Side-chain substitutions in an antibody Fv designed against a RelE/ParE family protein

The starting design is an antibody Fv modelled against the helices and an adjoining strand of a RelE/ParE family plasmid stabilization protein from Lachnospiraceae. All structures and binding outcomes here come from computation, and none has been measured.

Target sequence: MIYNIISTEEMEILLDECIRYLIFKLKNKGAAQHLLEGVSQIYDMLETNPYVYKISQDYFMKSFEYHEAKVTGMDYVIIYKIVDKNVYILGIFHTLENYENKIRLFWKKDIF

Starting design: VH: EVQLVESGGGLVQPGGSLRLSCAASGFNPPLRKMSWVRQAPGKGLEWVSVIRGPTRTYYADSVKGRFTISRHNSKNTLYLQMNSLRAEDTAVYYCARINRFQYVWGQGTTVTVSS VL: DIVMTQSPSFLSASVGDRVTITCRASQGDEFNHDAWYQQKPGKAPKLLIYALVLLSSGVPSRFSGSGSGTEFTLTISSLQPEDFATYYCQQEYMRYQMTFGQGTKLEIK

This is the structural model for those sequences.
């Protein structure tokens, strides 16, 4: 079974911010390329196995059945949800930031 | 391996219509962004249209209202319906999948609009 | 309306020269969907640089990209005979609108 991966506008904004930070603030092109490759690998996995990554243990995100996919070898997490045959990629965050709170704020602003 | 193959080009009179097809193989997901880009003889690259997600379509001002981009959900095929064709639409039309992860171009199909 | 202007439009240089091609966008945003392409006659464009600065797989290290905002550059550090081609910059604006520069024809002396 093949799922349709739909990258939301907010996901694209957040990913661009991560890449810009790695390239221009940290001067680390290798990490930026590694992040892009890791996100692509997660998208490929989600096309056939969207349930392979666990639902978030955060109370709010769990109630909406949001899943968390950690980028292999990096401290980044992708948040997504599954609706029928569609996988909506909601955002990417550094694992050390308070991304659960950011998700609540996005929801309150009707960004999702 | 990702591949894009365009077809449907040809000679058409001004005011006529033509439908281009782009067959895609070797990649997922089928709903990721797909684009048409054209190149007039001896000229540069010009973006024509993009479809992203299930329903979002966008067009260059030069073709808006005359061209329609679409895709077939199950055939992995992108279309460009071109109506009210003009001489300035004469170009090689490329199908492209350009996103942050992939930069794939087809070989192009030639459209000539001439009396 | 987004207008992208490459300079120069035509460039003649010798093998071994350092070449710089500059692209300016009339509007820009802060994200990095900028790219550089090489195109030879009768062929589809070939990606050289993506995300402003990242070298595409299989592209020689003599190619590099730099810049930010509304101005970015492609540099060839030591021009080779096979680098004769036309070069295009490309920017994606508002995550859907793709714009190309008018092209730079690079001729080897």
């Amino acid at each position: 079974m093949i799922y349709n991966i739909i990258s939301t506008e907010e996901m694209e904004i957040l990913l661009d911010e991560c890449i810009r930070y790695l390239i221009f603030k940290l001067k680390n092109k290798g990490a930026a390329q590694h992040l892009l490759e890791g996100v692509s690998q997660i998208y490929d996995m989600l096309e056939t196995n969207p349930y392979v990554y666990k639902i978030s243990q955060d109370y709010f995100m769990k109630s909406f059945e949001y899943h968390e996919a950690k980028v292999t070898g990096m401290d980044y997490v992708i948040i997504y949800k599954i609706v029928d045959k569609n996988v909506y990629i909601l955002g990417i965050f550094h694992t050390l930031e308070n991304y659960e709170n950011k998700i609540r704020l996005f929801w309150k602003k009707d960004i999702f | 391996e990702v591949q894009l193959v365009e077809s449907g080009g040809g000679l058409v009179q001004p005011g006529g219509s033509l439908r281009l097809s782009c067959a895609a193989s070797g990649f997922n997901p089928p709903l990721r962004k797909m684009s048409w880009v054209r190149q007039a003889p001896g000229k540069g690259l010009e973006w024509v249209s993009v479809i992203r997600g299930p329903t979002r379509t966008y067009y260059a001002d030069s073709v808006k209202g005359r061209f329609t981009i679409s895709r077939h959900n199950s055939k992995n095929t992108l279309y460009l319906q071109m109506n009210s064709l003009r001489a300035e639409d004469t170009a090689v039309y490329y199908c492209a999948r350009i996103n942050r992860f992939q930069y794939v171009w087809g070989q192009g199909t030639t459209v000539t609009v001439s009396s | 309306d987004i207008v992208m202007t490459q300079s120069p439009s035509f460039l003649s240089a010798s093998v071994g020269d350092r070449v710089t091609i500059t692209c300016r966008a009339s509007q820009g945003d802060e994200f990095n969907h900028d790219a550089w392409y090489q195109q030879k006659p009768g062929k589809a464009p070939k990606l050289l640089i993506y995300a402003l600065v990242l070298l595409s797989s299989g592209v020689p290290s003599r190619f590099s990209g730099s810049g930010s905002g509304t101005e970015f550059t492609l540099t060839i550090s030591s021009l080779q005979p096979e680098d004769f081609a036309t070069y295009y910059c490309q920017q994606e604006y508002m995550r859907y609108q793709m714009t190309f520069g008018q092209g730079t024809k690079l001729e080897i002396k």

Binder residues carry H: or L: for the heavy or light chain, and target residues have no prefix. Numbering is sequential along each chain. H:F101 lies against L15, L36, V39, S40 and Y43, while H:R100 and L:R95 form salt bridges with D16. CDR-H1 reaches N4, I5 and E47, and CDR-L2 covers I23, F24, K29 and Q33. Each trial modifies the parent sequence, the best design up to that point.

Trial 1 introduces L:F31W/L:N32Y/L:L55Y. In simulations of the complex, the variant is predicted to bind far less favorably than the parent sequence. L:F31 previously rested on D16, while the other two positions only grazed the target. Three larger aromatics may crowd the interface, but the variant has no reliable pose to confirm this.

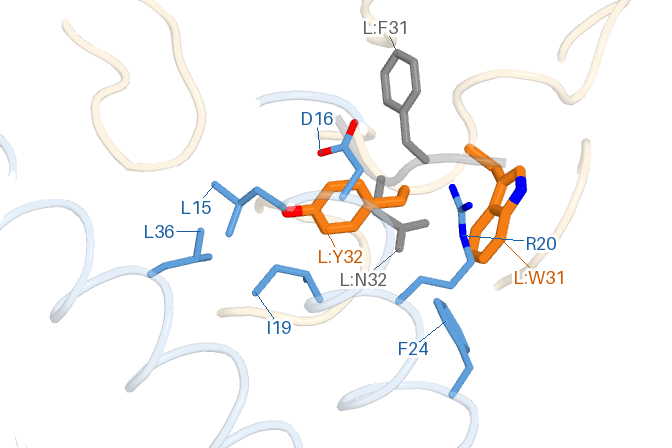
L:F31W and L:N32Y overlaid on the parent pose near D16, R20 and F24, with old side chains gray, new ones orange and target residues blue. Only one of the repeated predictions is pictured each time, with dashes for its possible hydrogen bonds; a bond that most other predictions lack is treated as absent in the text.

Trial 2, H:N28W/L:D29Y/L:E30Q, is expected to show much weaker binding than the parent sequence. H:N28 lay against E47, and both light-chain acids brushed R20. Removing their charges may forfeit attraction to that arginine, although the new contacts cannot be placed with confidence.

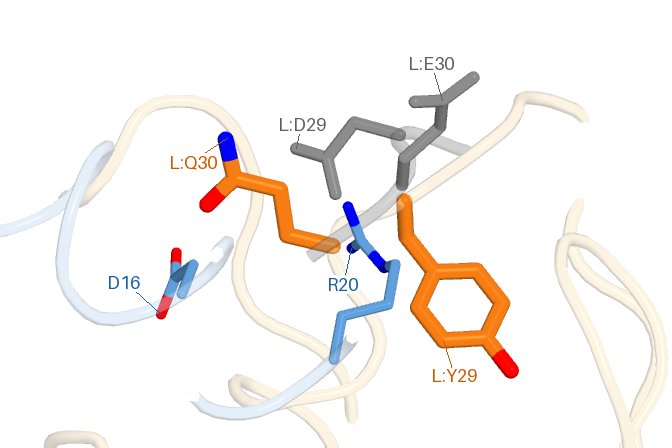
L:D29Y and L:E30Q overlaid on the parent pose beside D16 and R20.

Trial 3 makes H:R32Y/L:F31Y, and the model suggests that affinity is lower than before. The original residues contacted Y43 and D16, respectively. No dependable pose emerges, so the loss cannot be assigned to either tyrosine.

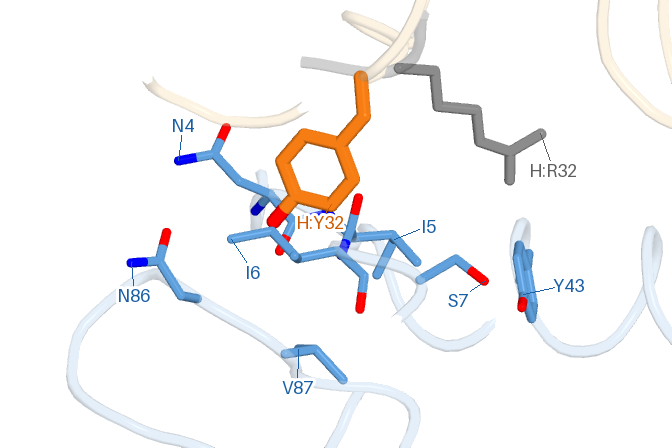
H:R32Y overlaid on the parent pose near N4, I5, I6 and Y43.

Trial 4 introduces H:P30S/H:R100H/L:F31L. The variant is computed to bind more favorably and becomes the parent sequence. H:H100 trades the D16 salt bridge for a hydrogen bond, keeps L15 and L36, and adds packing on E12. L:L31 makes a backbone hydrogen bond to R20 in place of packing on D16, while H:S30 still just grazes N4. Elsewhere, H:N28 gains a hydrogen bond to N4, and H:R32 and H:P54 lose their packing on Y43 and I6. Histidine may suit this mixed patch because its compact ring can both pack and hydrogen bond.

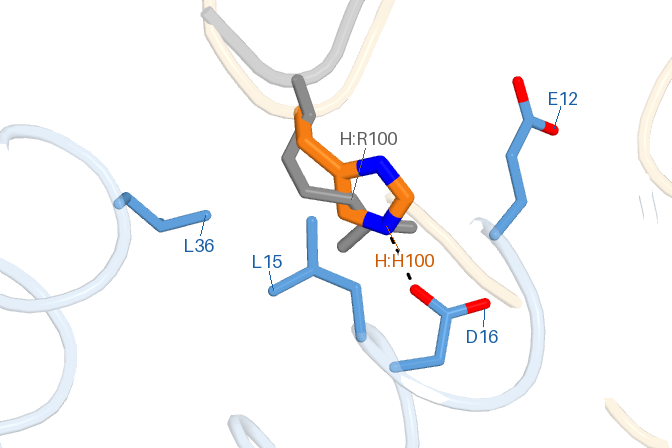
H:R100H among E12, L15, D16 and L36.

Trial 5, H:N28H/H:S30E/H:R32V, is predicted to bind much more weakly than the parent sequence, and its pose is uncertain. In the parent, H:N28 hydrogen bonds to N4 and H:R32 forms a salt bridge with E47. Valine cannot make that bridge, and the added glutamate may further disfavor approach to E47.

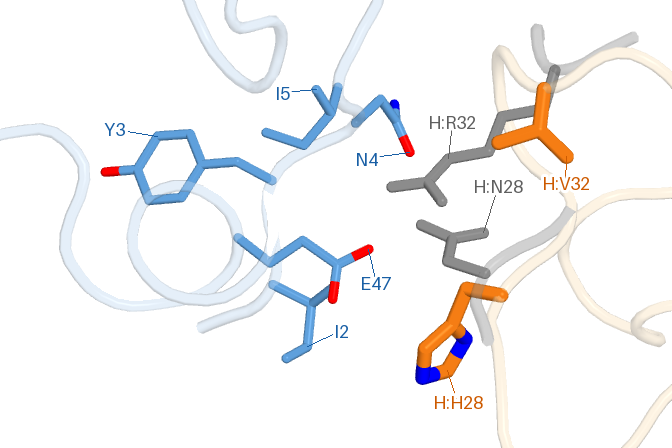
H:N28H and H:R32V overlaid on the parent pose near N4 and E47.

Trial 6 makes H:G53A/H:F101N/L:E30R, which the model suggests lowers affinity. H:A53 gains packing on I6, and L:R30 skims E17 and R20. H:N101 packs on L36 and hydrogen bonds to its backbone, but gives up the phenylalanine's contacts with L15, V39, S40 and Y43. H:H100 also loses its hydrogen bond to D16. In this pose, the losses appear to outweigh the gains.

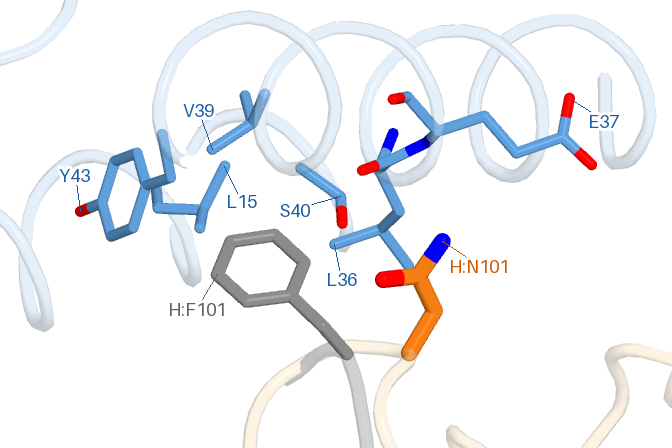
H:F101N beside L15, L36, V39, S40 and Y43.

Trial 7 introduces L:V53E/L:L54M/L:R95Y. In simulations, the variant is predicted to bind far less favorably than the parent sequence and finds no credible pose. L:V53 packed on I23 and K29, L:L54 on K29, and L:R95 on I13 while pairing with D16. Tyrosine removes that charge pair, and glutamate is probably a poor partner for nonpolar I23.

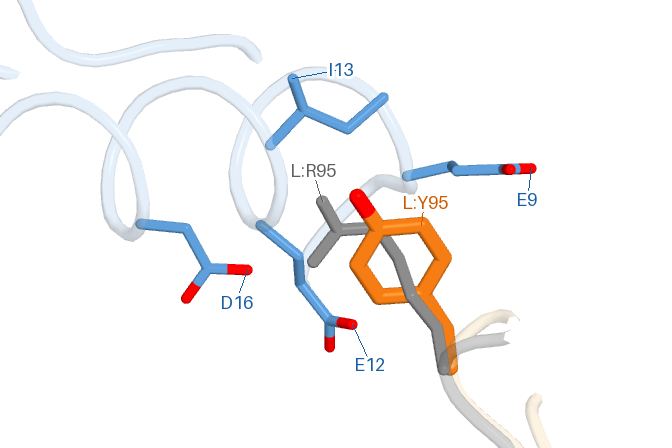
L:R95Y overlaid on the parent pose near E9, E12, I13 and D16.

Trial 8, L:V53D/L:R95K, is expected to show much weaker binding, again without a trustworthy pose. Lysine preserves the charge that paired with D16, so that charge alone does not rescue the variant. Either the arginine's shape matters or an acid beside I23 is costly despite the nearby K29, and these trials cannot separate the two.

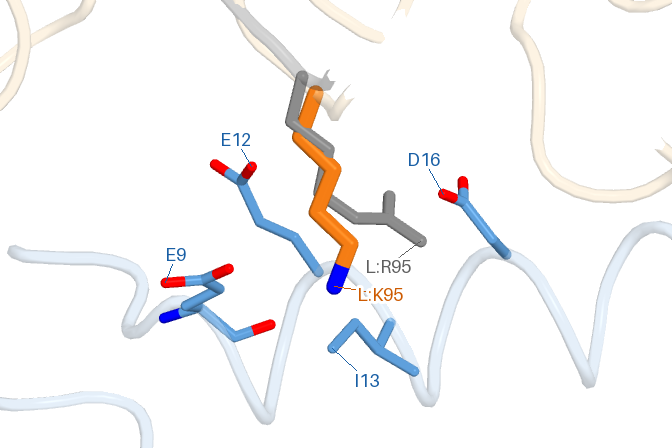
L:R95K overlaid on the parent pose near E9, E12, I13 and D16.

Trial 9 makes L:E30R/L:N32T. The model suggests higher affinity, and both substitutions are carried forward. L:T32 rests on D16 as the asparagine did, and position 30 has no stable contact before or after. Elsewhere, H:N28 moves its hydrogen bond from N4 to E47, H:R32 regains Y43, H:R52 bonds to the S7 backbone, and L:R95 loses its D16 salt bridge. Local contacts do not explain the gain, though added positive charge may complement this acidic helix.

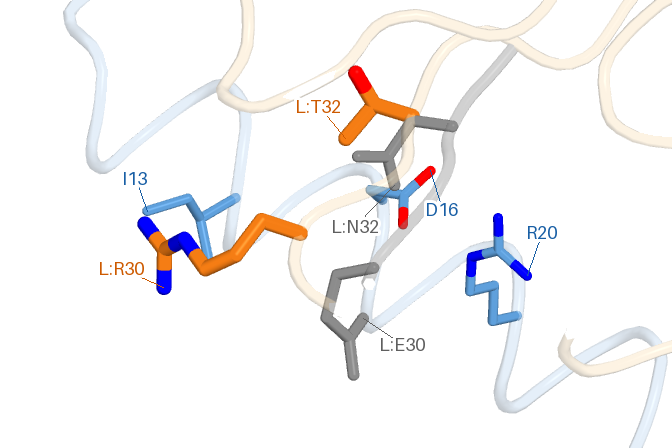
L:N32T and L:E30R near I13, D16 and R20.

Trial 10 introduces H:P29V/H:G53A/L:D29V, and the variant is computed to bind less favorably than the parent sequence. H:V29 loses the proline's faint contacts with I2, Y3 and N4, while H:A53 and L:V29 only brush I6 and R20. H:N28 lets go of I2 and E47, and H:R32 of Y43. The rigid proline may have held CDR-H1 in position.

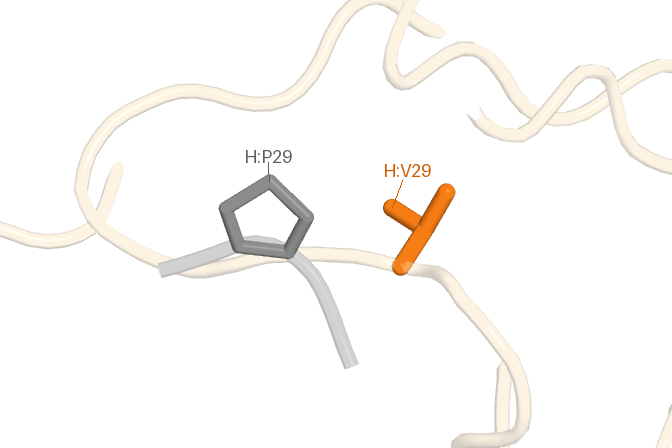
H:P29V with the parent binder overlaid on the new pose, and no target residue near enough to draw.

Trial 11, H:P29V/L:V53L, is predicted to bind much more weakly than the parent sequence. It again removes the proline near N4 and also lengthens the side chain lying on I23 and K29. Loop distortion and crowding are both plausible, but the pose is too uncertain to distinguish them.

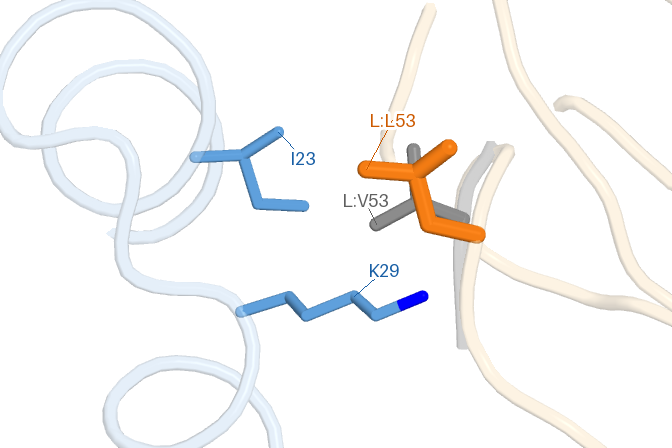
L:V53L beside I23 and K29.

Trial 12 makes H:L31S/H:P54D/H:F101N. The model suggests that affinity rises, and the variant becomes the parent sequence. The pose shifts, and H:S31 exchanges packing on N4 and I6 for hydrogen bonds to the I5 backbone and E47. H:D54 stays on I6. H:N101 keeps L36 and hydrogen bonds to S40, while H:H100 now packs on Y43, formerly a partner of the phenylalanine. L:R30 gains a salt bridge with E9 and L:D29 a backbone hydrogen bond to R20, whereas H:N28, H:R52 and H:R56 lose their bonds to E47, S7 and E9. The contrast with trial 6 suggests that the value of H:F101N depends on its neighbors and the pose.

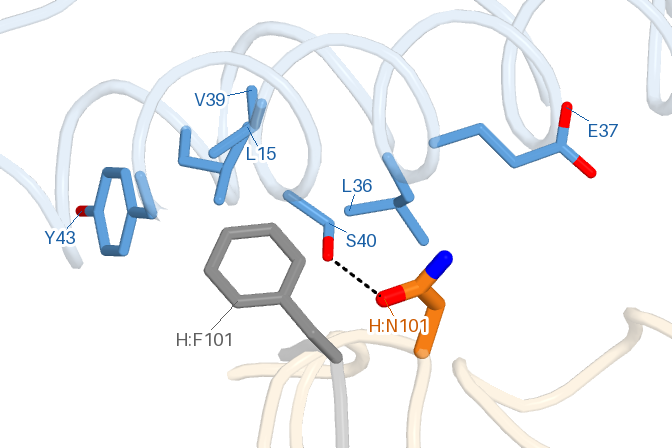
H:F101N beside L36, S40 and Y43.

Trial 13 introduces H:G53Y/L:Y50V/L:L52I. In simulations, the variant is predicted to bind far less favorably than the parent sequence. Where glycine only grazed N4, H:Y53 packs on I6 and T8 and hydrogen bonds to the S7 backbone. However, L:V50 loses L36, L:I52 scarcely reaches F24, H:D54 leaves I6, and H:H100 leaves E12. The new contacts at the strand apparently cannot offset poorer packing on the helices.

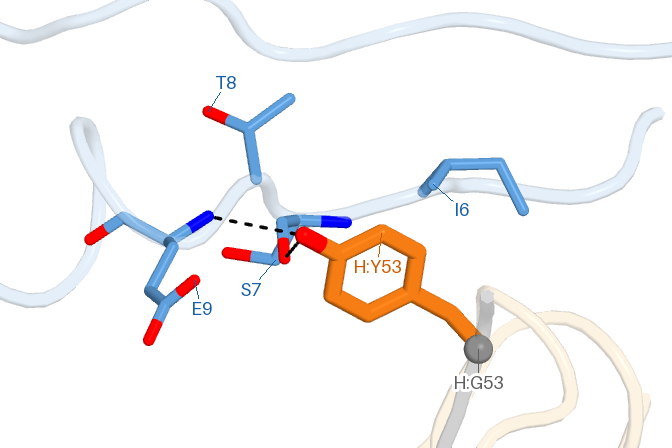
H:G53Y near I6, S7 and T8, with the parent binder overlaid on the new pose.

Trial 14, H:G53R/L:Y50L/L:V53N, is expected to show much weaker binding and yields no reliable pose. It places a long side chain near N4, removes the ring that lay on L36, and makes the partner of I23 polar. Any of these could contribute.

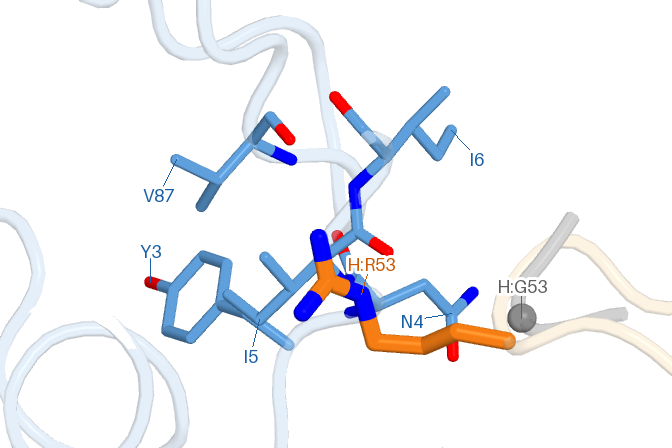
H:G53R overlaid on the parent pose near N4, I5 and I6.

Trial 15 makes H:N99D/L:V53L, and the model suggests that affinity is lower than before. L:L53 retains the valine's contacts with I23 and K29. H:N99 had no stable contact, but the aspartate brings a negative charge close to E12, making repulsion a likely cause. H:H100 also loses L36, and L:L54 loses A32.

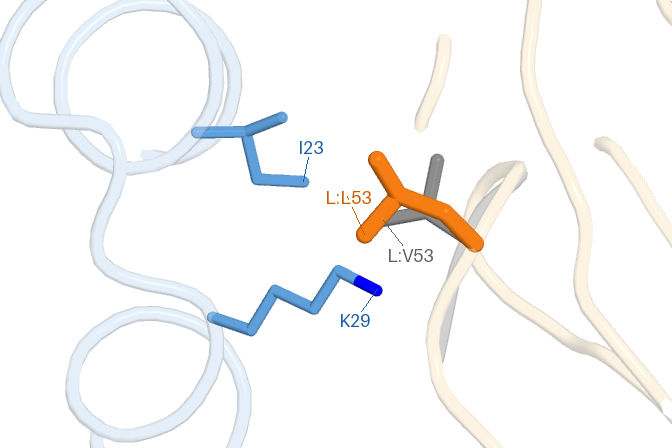
L:V53L beside I23 and K29.

Trial 16 introduces H:N28S/H:G53A/L:H33S. The variant is computed to bind more favorably and replaces the parent sequence. The serines give up packing on I2 and a hydrogen bond to E12, respectively, and L:L54 loses A32. H:A53 lightly touches I5 and I6 as well as N4. These contacts do not explain the gain, and H:G53A also appeared in two variants predicted to be weaker.

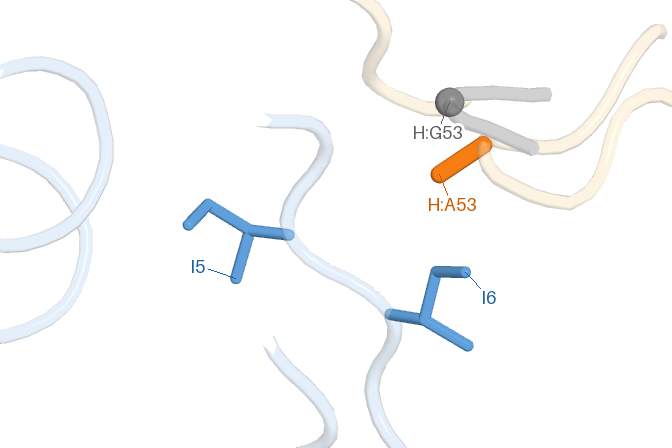
H:G53A beside I5 and I6.

The trial 16 variant is the best design overall, with a confidently modelled interface and predicted binding far stronger than at the start. It carries H:N28S/H:P30S/H:L31S/H:G53A/H:P54D/H:R100H/H:F101N and L:E30R/L:F31L/L:N32T/L:H33S.

Final design: VH: EVQLVESGGGLVQPGGSLRLSCAASGFSPSSRKMSWVRQAPGKGLEWVSVIRADTRTYYADSVKGRFTISRHNSKNTLYLQMNSLRAEDTAVYYCARINHNQYVWGQGTTVTVSS VL: DIVMTQSPSFLSASVGDRVTITCRASQGDRLTSDAWYQQKPGKAPKLLIYALVLLSSGVPSRFSGSGSGTEFTLTISSLQPEDFATYYCQQEYMRYQMTFGQGTKLEIK

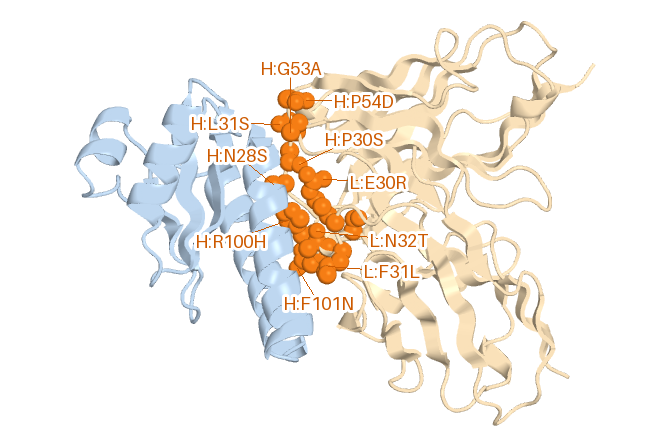
The whole final complex, with the target pale blue, the binder pale orange and side chains that differ from the start as orange spheres.

No substitution was tested alone, so the preferences of individual positions remain inferences. The predictions favor arginines facing the target's acids, with L:R30 and L:R95 at E9 and H:R32 at D44 and E47. In the center, they favor compact polar residues that also pack: H:H100 against E12, L15 and Y43, and H:N101 on L36, joining H:Q102 in hydrogen bonding to S40. Modest side chains suit L:L31 and L:T32, which pack on I19 and bond to D16 through the backbone. The hydrophobic surface is best matched by L:Y50 on L36, L:L52 on F24 and L:V53 on I23 and K29, with L:L54 alongside on K29 and Q33.

The predictions disfavor combinations that place bulky aromatics in CDR-L1, large residues at heavy-chain positions 28 or 53, or an acid at heavy-chain position 99 near E12. They also favor keeping H:P29, H:R32, L:Y50, L:V53 and L:R95, since every variant that replaced one of them is computed to bind less well.